The starting design is a 65-residue minibinder that lays a three-stranded sheet and a helix against a tyrosine-type recombinase/integrase from an unclassified Mesorhizobium.

Target sequence: MLPARQKLTRGHHAAVGYKELPAIIKRLRAAAGVSARAVEFAALTAARSSEVRGAVWPEIDLDAALWTVPAAKMKAARDHEVPLSERAVTILRATQQQSTSDLVFEGGRDGRPISDTAMTKALRAAGAGDATLHGLRSSFRDWAGDRPITRAM

Starting binder sequence: QKIFSSDEEWNKFIEKQFARLLQRLRDKGIDYTLKFHIDEEENVVFVAVKDENGKRLLMFIIDLQ

Backbone model:
Amino acid sequence: MLPARQKLTRGHHAAVGYKELPAIIKRLRAAAGVSARAVEFAALTAARSSEVRGAVWPEIDLDAALWTVPAAKMKAARDHEVPLSERAVTILRATQQQSTSDLVFEGGRDGRPISDTAMTKALRAAGAGDATLHGLRSSFRDWAGDRPITRAM
Amino acid sequence: QKIFSSDEEWNKFIEKQFARLLQRLRDKGIDYTLKFHIDEEENVVFVAVKDENGKRLLMFIIDLQ
């Protein structure tokens, strides 16, 4: 249950939307640590937290600037291709230099992915207030256009 | 900092930045269009790639810094 101070019934930051992402990204960039990098990467790629936390290096082609999420992993008919901006590639190259496993974003224990809680904390520390990655991505998705056609998954 | 003054120039810039991926769409016969919003203060561009029916195919952010 949220604290009374957040006042969800008073219109929390409902108007806070995807346009907050640039400032949040810049603050994440200034922050140290794997969690900040993971959240920044999620924002730049508009990827879901689960997709980012589960990302493994074989899914990444840095030379082609492409991240391919396998269909099997998404229970989808086709692989999902995610374009990587120059900054997203820079994040991945730096992360790879420190990598000790197949996971792109490692948590505090060897071989474990970064947790959703760690990403949420990094997002809050970057000044997102009550906004979540899901909410920010949803706002960006609404701006981007109509709902995707529902597919058999 | 504003780099370009027209939507056409921005469209060409985005096309160039993601040429390989966008060419793959064209090779599959997908007629896409770009929708974008520029945050000039933070030097960030929001991008959506849509098909001919208006369905969103991709969305991502370009950091110009």

All structures and changes in binding described here are computed, and none has been checked by experiment.

The binder's sheet covers a largely hydrophobic surface formed by target Leu21, Pro22, Leu44, Phe140, Trp143 and Ala144. Its helix and third strand meet around target Pro83. Each candidate is made from the best design so far, called the parent, and its edits are carried forward only if it ranks higher.

Problem. Binder Asp39 rests against target Pro22. Binder Ile61 contacts target Leu21, Ile25, Leu44 and Phe140, and shares a backbone hydrogen bond with Leu44. What does p.Asp39Lys/p.Ile61Phe do?

Solution. The candidate ranks far lower and has no reliable placement on the target. A phenyl ring may crowd the hydrophobic site, or lysine may be repelled by nearby positive charges, but the effects cannot be separated.

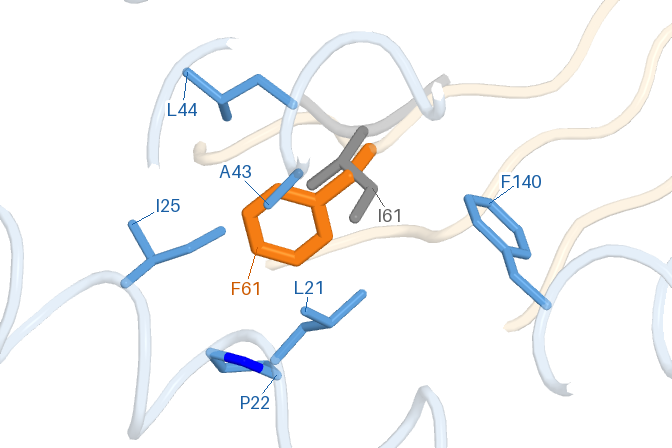
The p.Ile61Phe edit, with the old side chain in gray, the new one in orange, and target residues including Leu21, Ile25, Leu44 and Phe140 in blue. Dashes in these pictures mark polar contacts in a single prediction; the description keeps to bonds found in a majority of the models.

Problem. Binder Phe46, on the second strand, lies among target Tyr18, Leu21, Pro22, Phe140 and Trp143, whereas binder Ile62 makes no lasting contact. How does p.Phe46Ala/p.Ile62Phe fare?

Solution. Predicted binding is greatly reduced, and the bound arrangement becomes uncertain. Alanine probably leaves a cavity, although the edit at position 62 may contribute.

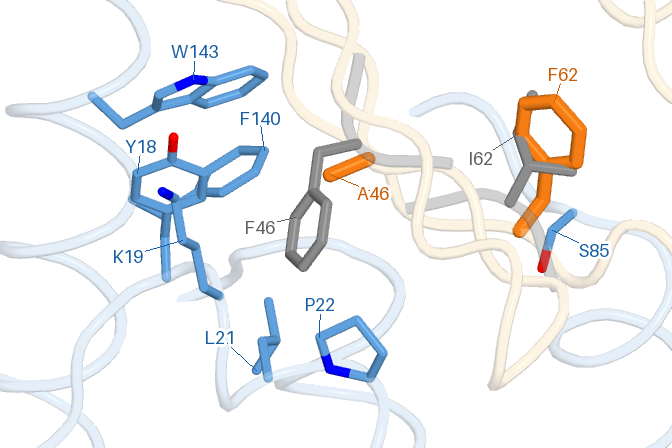
The p.Phe46Ala/p.Ile62Phe edits, with target Tyr18, Pro22, Phe140 and Trp143.

Problem. Binder Val47, on the second strand, only grazes target Phe140 and Trp143. What follows from p.Val47Trp?

Solution. This is a much poorer predicted binder, with no dependable model of the complex. Strand side chains alternate between faces, so the bulky indole may point toward the binder's own core and disturb its fold.

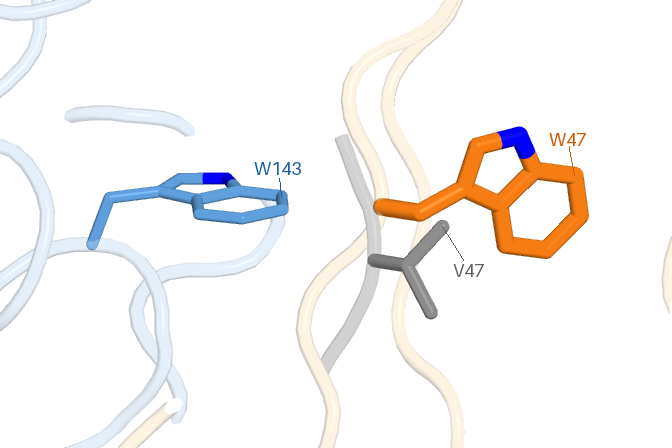
The p.Val47Trp edit, with target Trp143.

Problem. Binder Lys35, on the first strand, lies against target Trp143 and hydrogen-bonds to its backbone. What is the effect of p.Lys35Leu?

Solution. The modelled interface deteriorates. Leucine still touches Trp143 but makes no hydrogen bond, and binder His37 loses contact with target Lys19. A wholly nonpolar side chain may not suit what is probably a partly exposed site.

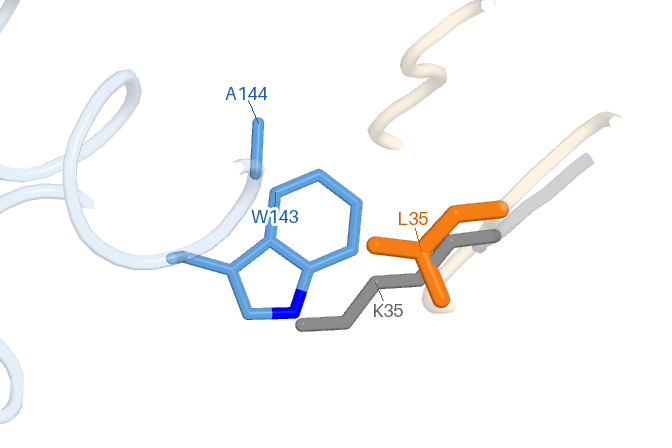
The p.Lys35Leu edit beside target Trp143 and Ala144.

Problem. With p.Lys35Ile, a beta-branched side chain replaces the same lysine next to target Trp143. How does it compare with the parent?

Solution. It ranks lower. The Trp143 contact survives without the hydrogen bond, while binder His37 and Phe18 part from target Lys19 and Ser85, respectively. Lost polarity seems a likelier cause than branching.

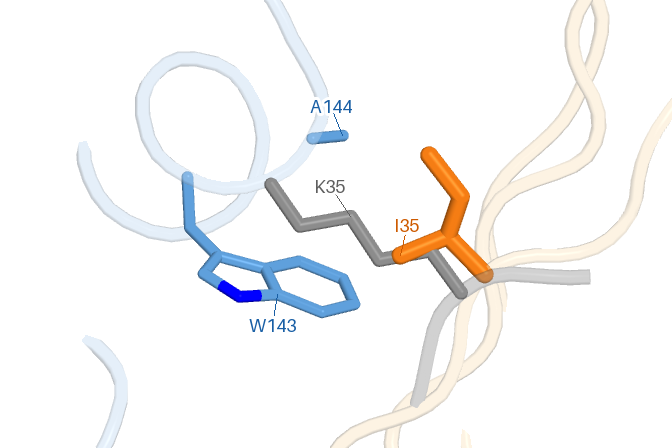
The p.Lys35Ile edit beside target Trp143 and Ala144.

Problem. Binder Ala48, on the second strand, sits against target Trp143 and Ala144. What happens with p.Ala48Val?

Solution. The candidate is predicted to bind far worse and cannot be placed with confidence. The sheet probably approaches the target helix too closely here to admit a larger side chain.

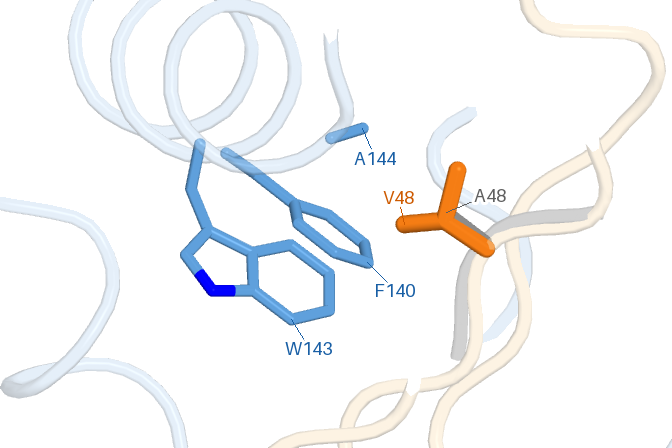
The p.Ala48Val edit overlaid on the parent's pose, with target Phe140, Trp143 and Ala144.

Problem. Binder Phe60, on the third strand, meets target Pro83. Where does p.Phe60Leu rank?

Solution. It ranks far lower. Leucine still reaches Pro83, but binder Phe18 loses target Ser85, binder Met59 loses target Arg137, and binder Asp63 loses its salt bridge to target Lys26. Aromatic rings pair well with proline, and these scattered losses suggest that this ring helps seat the binder.

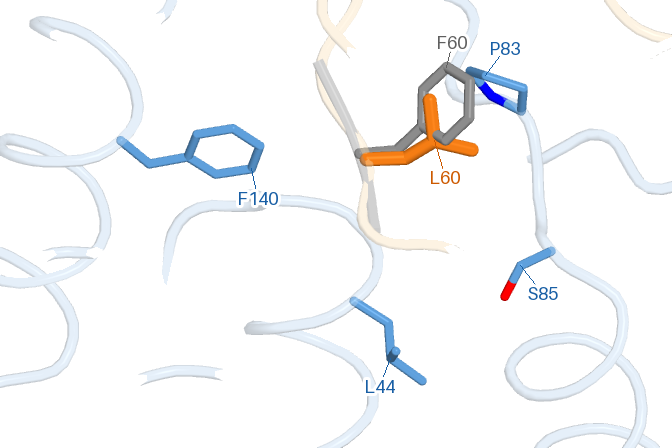
The p.Phe60Leu edit, with target Leu44, Pro83, Ser85 and Phe140.

Problem. Binder Leu58, on the same strand, also touches target Pro83. What does p.Leu58Glu bring?

Solution. Predicted binding is essentially unchanged. Glutamate keeps the proline contact and hydrogen-bonds to target His80, but target Lys26 loses its hydrogen bond with binder Glu42 and its salt bridge with binder Asp63. Gain and loss may cancel, and the parent keeps Leu58.

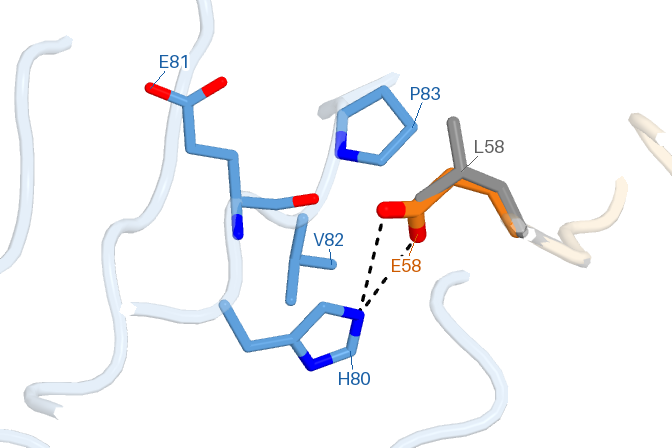
The p.Leu58Glu edit alongside target His80, Glu81, Val82 and Pro83.

Problem. How does p.Ala48Ile, which replaces the methyl group facing target Trp143 and Ala144, affect the design?

Solution. The modelled interface deteriorates sharply, leaving no trustworthy bound position. As with valine, the likely cause is lack of room.

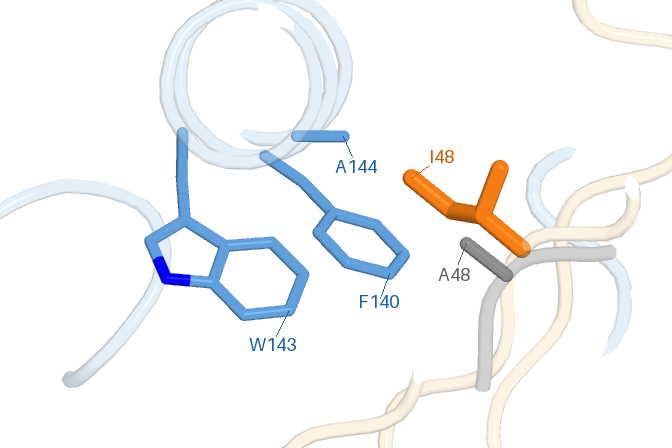
The p.Ala48Ile edit, with target Phe140, Trp143 and Ala144.

Problem. Binder Lys35 and Phe46 both contact target Trp143, and Phe46 extends to target Tyr18, Leu21, Pro22 and Phe140. What comes of p.Lys35Phe/p.Phe46Ile?

Solution. The result is a far poorer predicted binder whose contacts cannot be reliably assigned. Lost polarity at position 35, a poorly fitting beta-branched side chain at 46, or both could be responsible.

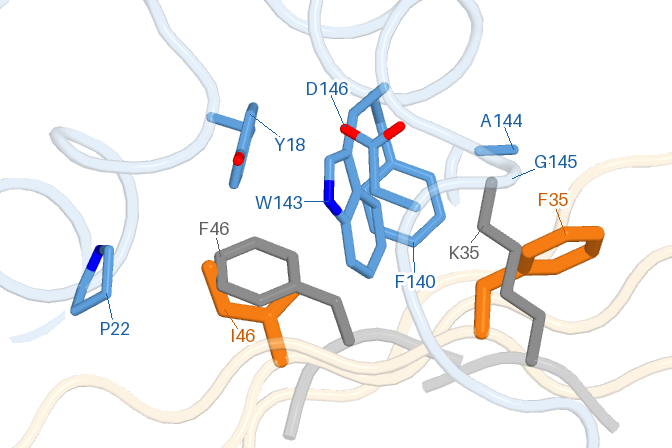
The p.Lys35Phe/p.Phe46Ile edits, with target Tyr18, Pro22, Phe140 and Trp143.

Problem. Binder Asp63, on the third strand, forms salt bridges with target Lys26 and Arg29. What does p.Asp63Trp change?

Solution. Predicted binding is reduced. Tryptophan lies against target Ile25, Lys26 and Arg29, and binder Glu42 trades its backbone hydrogen bond to Lys26 for a salt bridge. Binder Asp39 and Ile61 lose target Pro22 and Ile25, respectively. This basic patch apparently prefers complementary charge to aromatic bulk at this position.

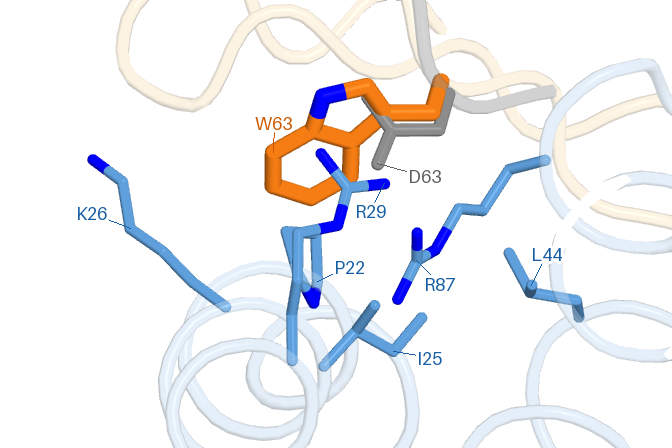
The p.Asp63Trp edit, with target Ile25, Lys26 and Arg29.

Problem. Binder Ala48 faces target Trp143 and Ala144, while binder Ile61 nestles among target Leu21, Ile25, Leu44 and Phe140. Where does p.Ala48Phe/p.Ile61Leu stand?

Solution. It ranks much lower, and no convincing complex emerges. Crowding at position 48 would fit the valine and isoleucine results, though Leu61 may add to the cost.

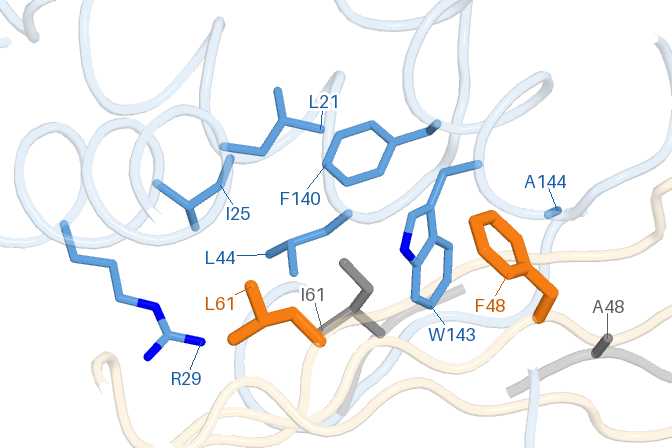
The p.Ala48Phe/p.Ile61Leu edits, with target Ile25, Leu44, Trp143 and Ala144.

Problem. The edit p.Phe60Val replaces the ring that meets target Pro83. What is the result?

Solution. The candidate is predicted to bind worse. Valine only brushes target Leu44, Thr45, Pro83 and Phe140. Binder Glu42 gains a contact with target Ala23, but the contacts lost with p.Phe60Leu disappear again. The ring seems to matter, though the contacts do not explain why valine costs less than leucine.

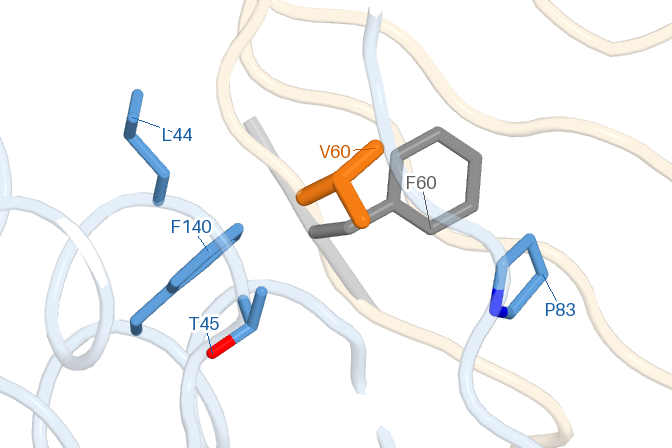
The p.Phe60Val edit, with target Leu44, Thr45, Pro83 and Phe140.

Problem. Arg20, on the binder's helix, touches target Ala64 and hydrogen-bonds to the backbone of target Asp63. The binder's last residue, Gln65, scarcely reaches target Lys26. How does p.Arg20Val/p.Gln65Asp fare?

Solution. It ranks higher and becomes the parent. Asp65 forms a salt bridge with Lys26, while Val20 gives up the hydrogen bond and only skims Ala64. Added negative charge beside the basic patch is a plausible reason, but neither edit is tested alone.

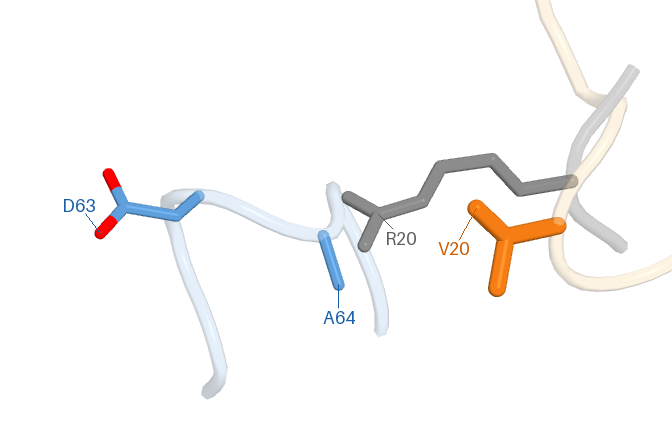
The p.Arg20Val edit near target Asp63 and Ala64.

Problem. Binder loop residue Glu42 now contacts target Pro22, Ala23 and Lys26, with a backbone hydrogen bond to Lys26. What does p.Glu42Tyr do?

Solution. The modelled interface improves, and this candidate is the new parent. Tyrosine keeps the same partners and the hydrogen bond, so the contacts alone do not explain the gain. Its ring may cover their nonpolar surfaces more fully.

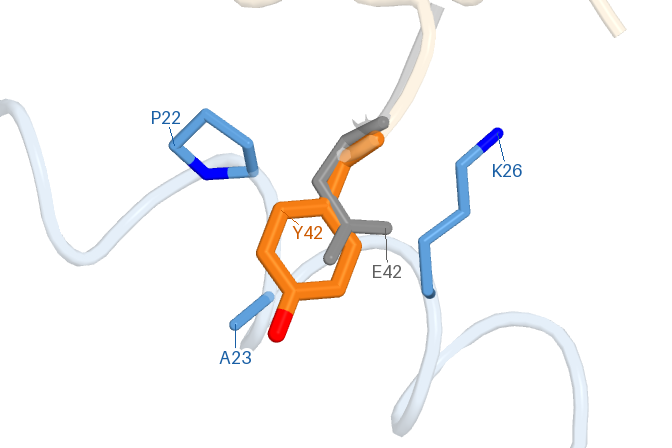
The p.Glu42Tyr edit, with target Pro22, Ala23 and Lys26.

Problem. Binder Ile61 sits among target Leu21, Ile25, Leu44 and Phe140, and binder Asp65 pairs with target Lys26. What follows from p.Ile61Leu/p.Asp65Phe?

Solution. This is a poorer predicted binder. Leu61 loses only Ile25, while Phe65 rests on target Lys26 and Arg29 without a salt bridge. Lys26 also loses its bonds to binder Tyr42 and Asp63. Weaker charge pairing and looser packing may both contribute.

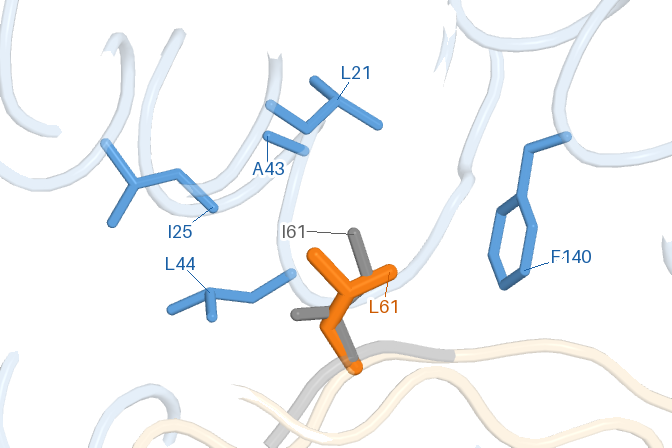
The p.Ile61Leu edit, with target Leu21, Ile25, Leu44 and Phe140.

Problem. Lys28, on the binder's helix, makes glancing contact with target Glu81. What happens with p.Lys28Arg?

Solution. The candidate ranks about level, so Lys28 stays. Arginine lies near the like-charged target Arg78, and binder Arg56 loses the salt bridge it makes to target Asp146 in the parent. This peripheral position probably contributes little.

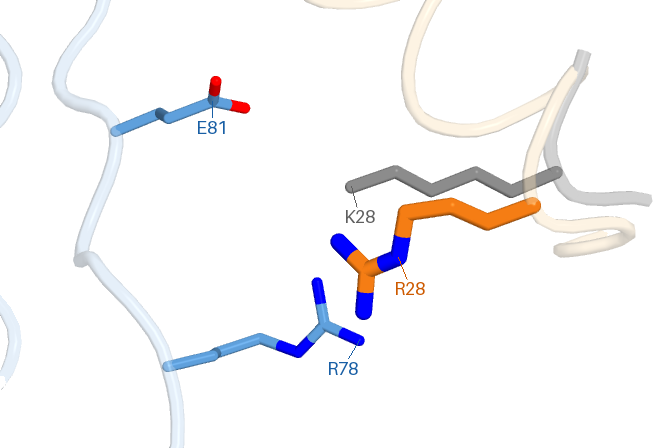
The p.Lys28Arg edit near target Arg78 and Glu81.

Problem. Binder Phe4, in a loop, has no persistent target partner, while binder Phe46 contacts target Tyr18, Leu21, Pro22, Phe140 and Trp143. How does p.Phe4Asn/p.Phe46Leu fare?

Solution. Predicted binding is about the same, and neither edit is kept. Asn4 stays off the interface, and Leu46 retains every partner except target Leu21, which binder Ile61 also loses. Binder His37 gains target Tyr18, and binder Asp63 gains packing against target Arg29 and Arg87. Leucine apparently fills enough of the site.

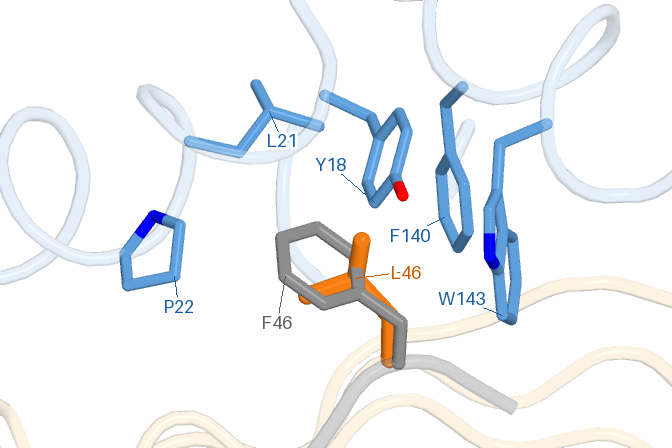
The p.Phe46Leu edit, with target Tyr18, Leu21, Pro22, Phe140 and Trp143.

Problem. The edit p.Lys35Asp reverses the charge of the binder residue that touches and hydrogen-bonds to target Trp143. What is its effect?

Solution. Predicted binding is roughly unchanged, and Lys35 remains. Aspartate hardly reaches Trp143, and binder Arg56 loses its salt bridge to target Asp146. The hydrogen bond therefore seems dispensable and polarity may matter more, although the leucine and isoleucine results come from an earlier parent.

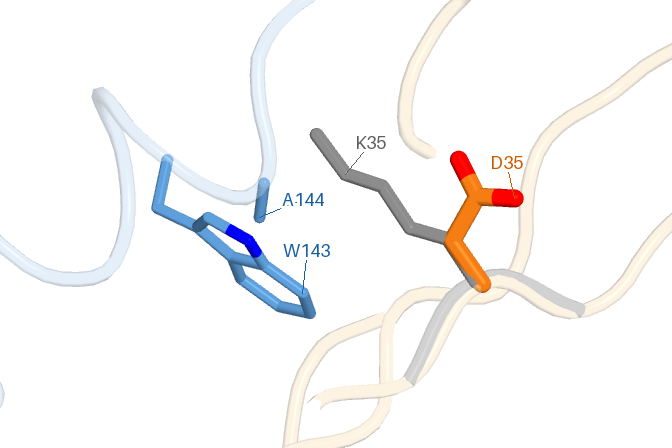
The p.Lys35Asp edit beside target Trp143 and Ala144.

The best design overall carries p.Arg20Val/p.Glu42Tyr/p.Gln65Asp. It ranks far higher than the start, and its interface is predicted with confidence.

Final binder sequence: QKIFSSDEEWNKFIEKQFAVLLQRLRDKGIDYTLKFHIDEEYNVVFVAVKDENGKRLLMFIIDLD

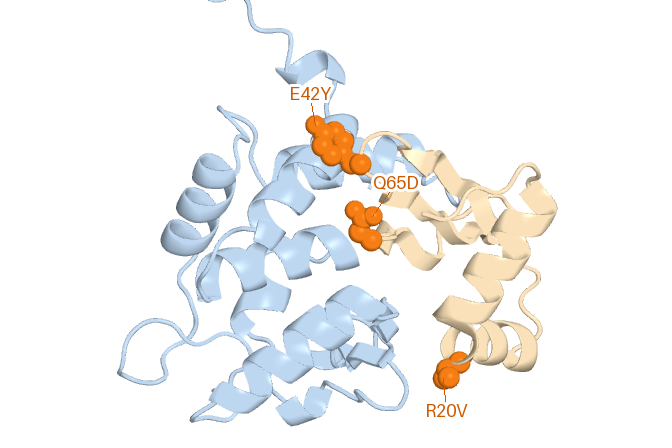
The whole final complex, with the target pale blue, the binder pale orange, and side chains that differ from the start as orange spheres.

The predictions favor a closely fitted hydrophobic sheet: phenylalanine or perhaps leucine at binder position 46, a small alanine at 48 against target Trp143 and Ala144, and phenylalanine at 60 against target Pro83. Binder Met59 and Ile61 complete this surface, though the first is never edited and the second never edited alone. Around it, the predictions favor tyrosine at binder position 42, a charged residue at 35, and aspartate at 63 and probably 65, facing the basic patch of target Lys26 and Arg29. They disfavor added bulk at binder positions 47 and 48, smaller aliphatic residues at 60, nonpolar residues at 35, and an aromatic ring in place of the acid at 63 and possibly 65.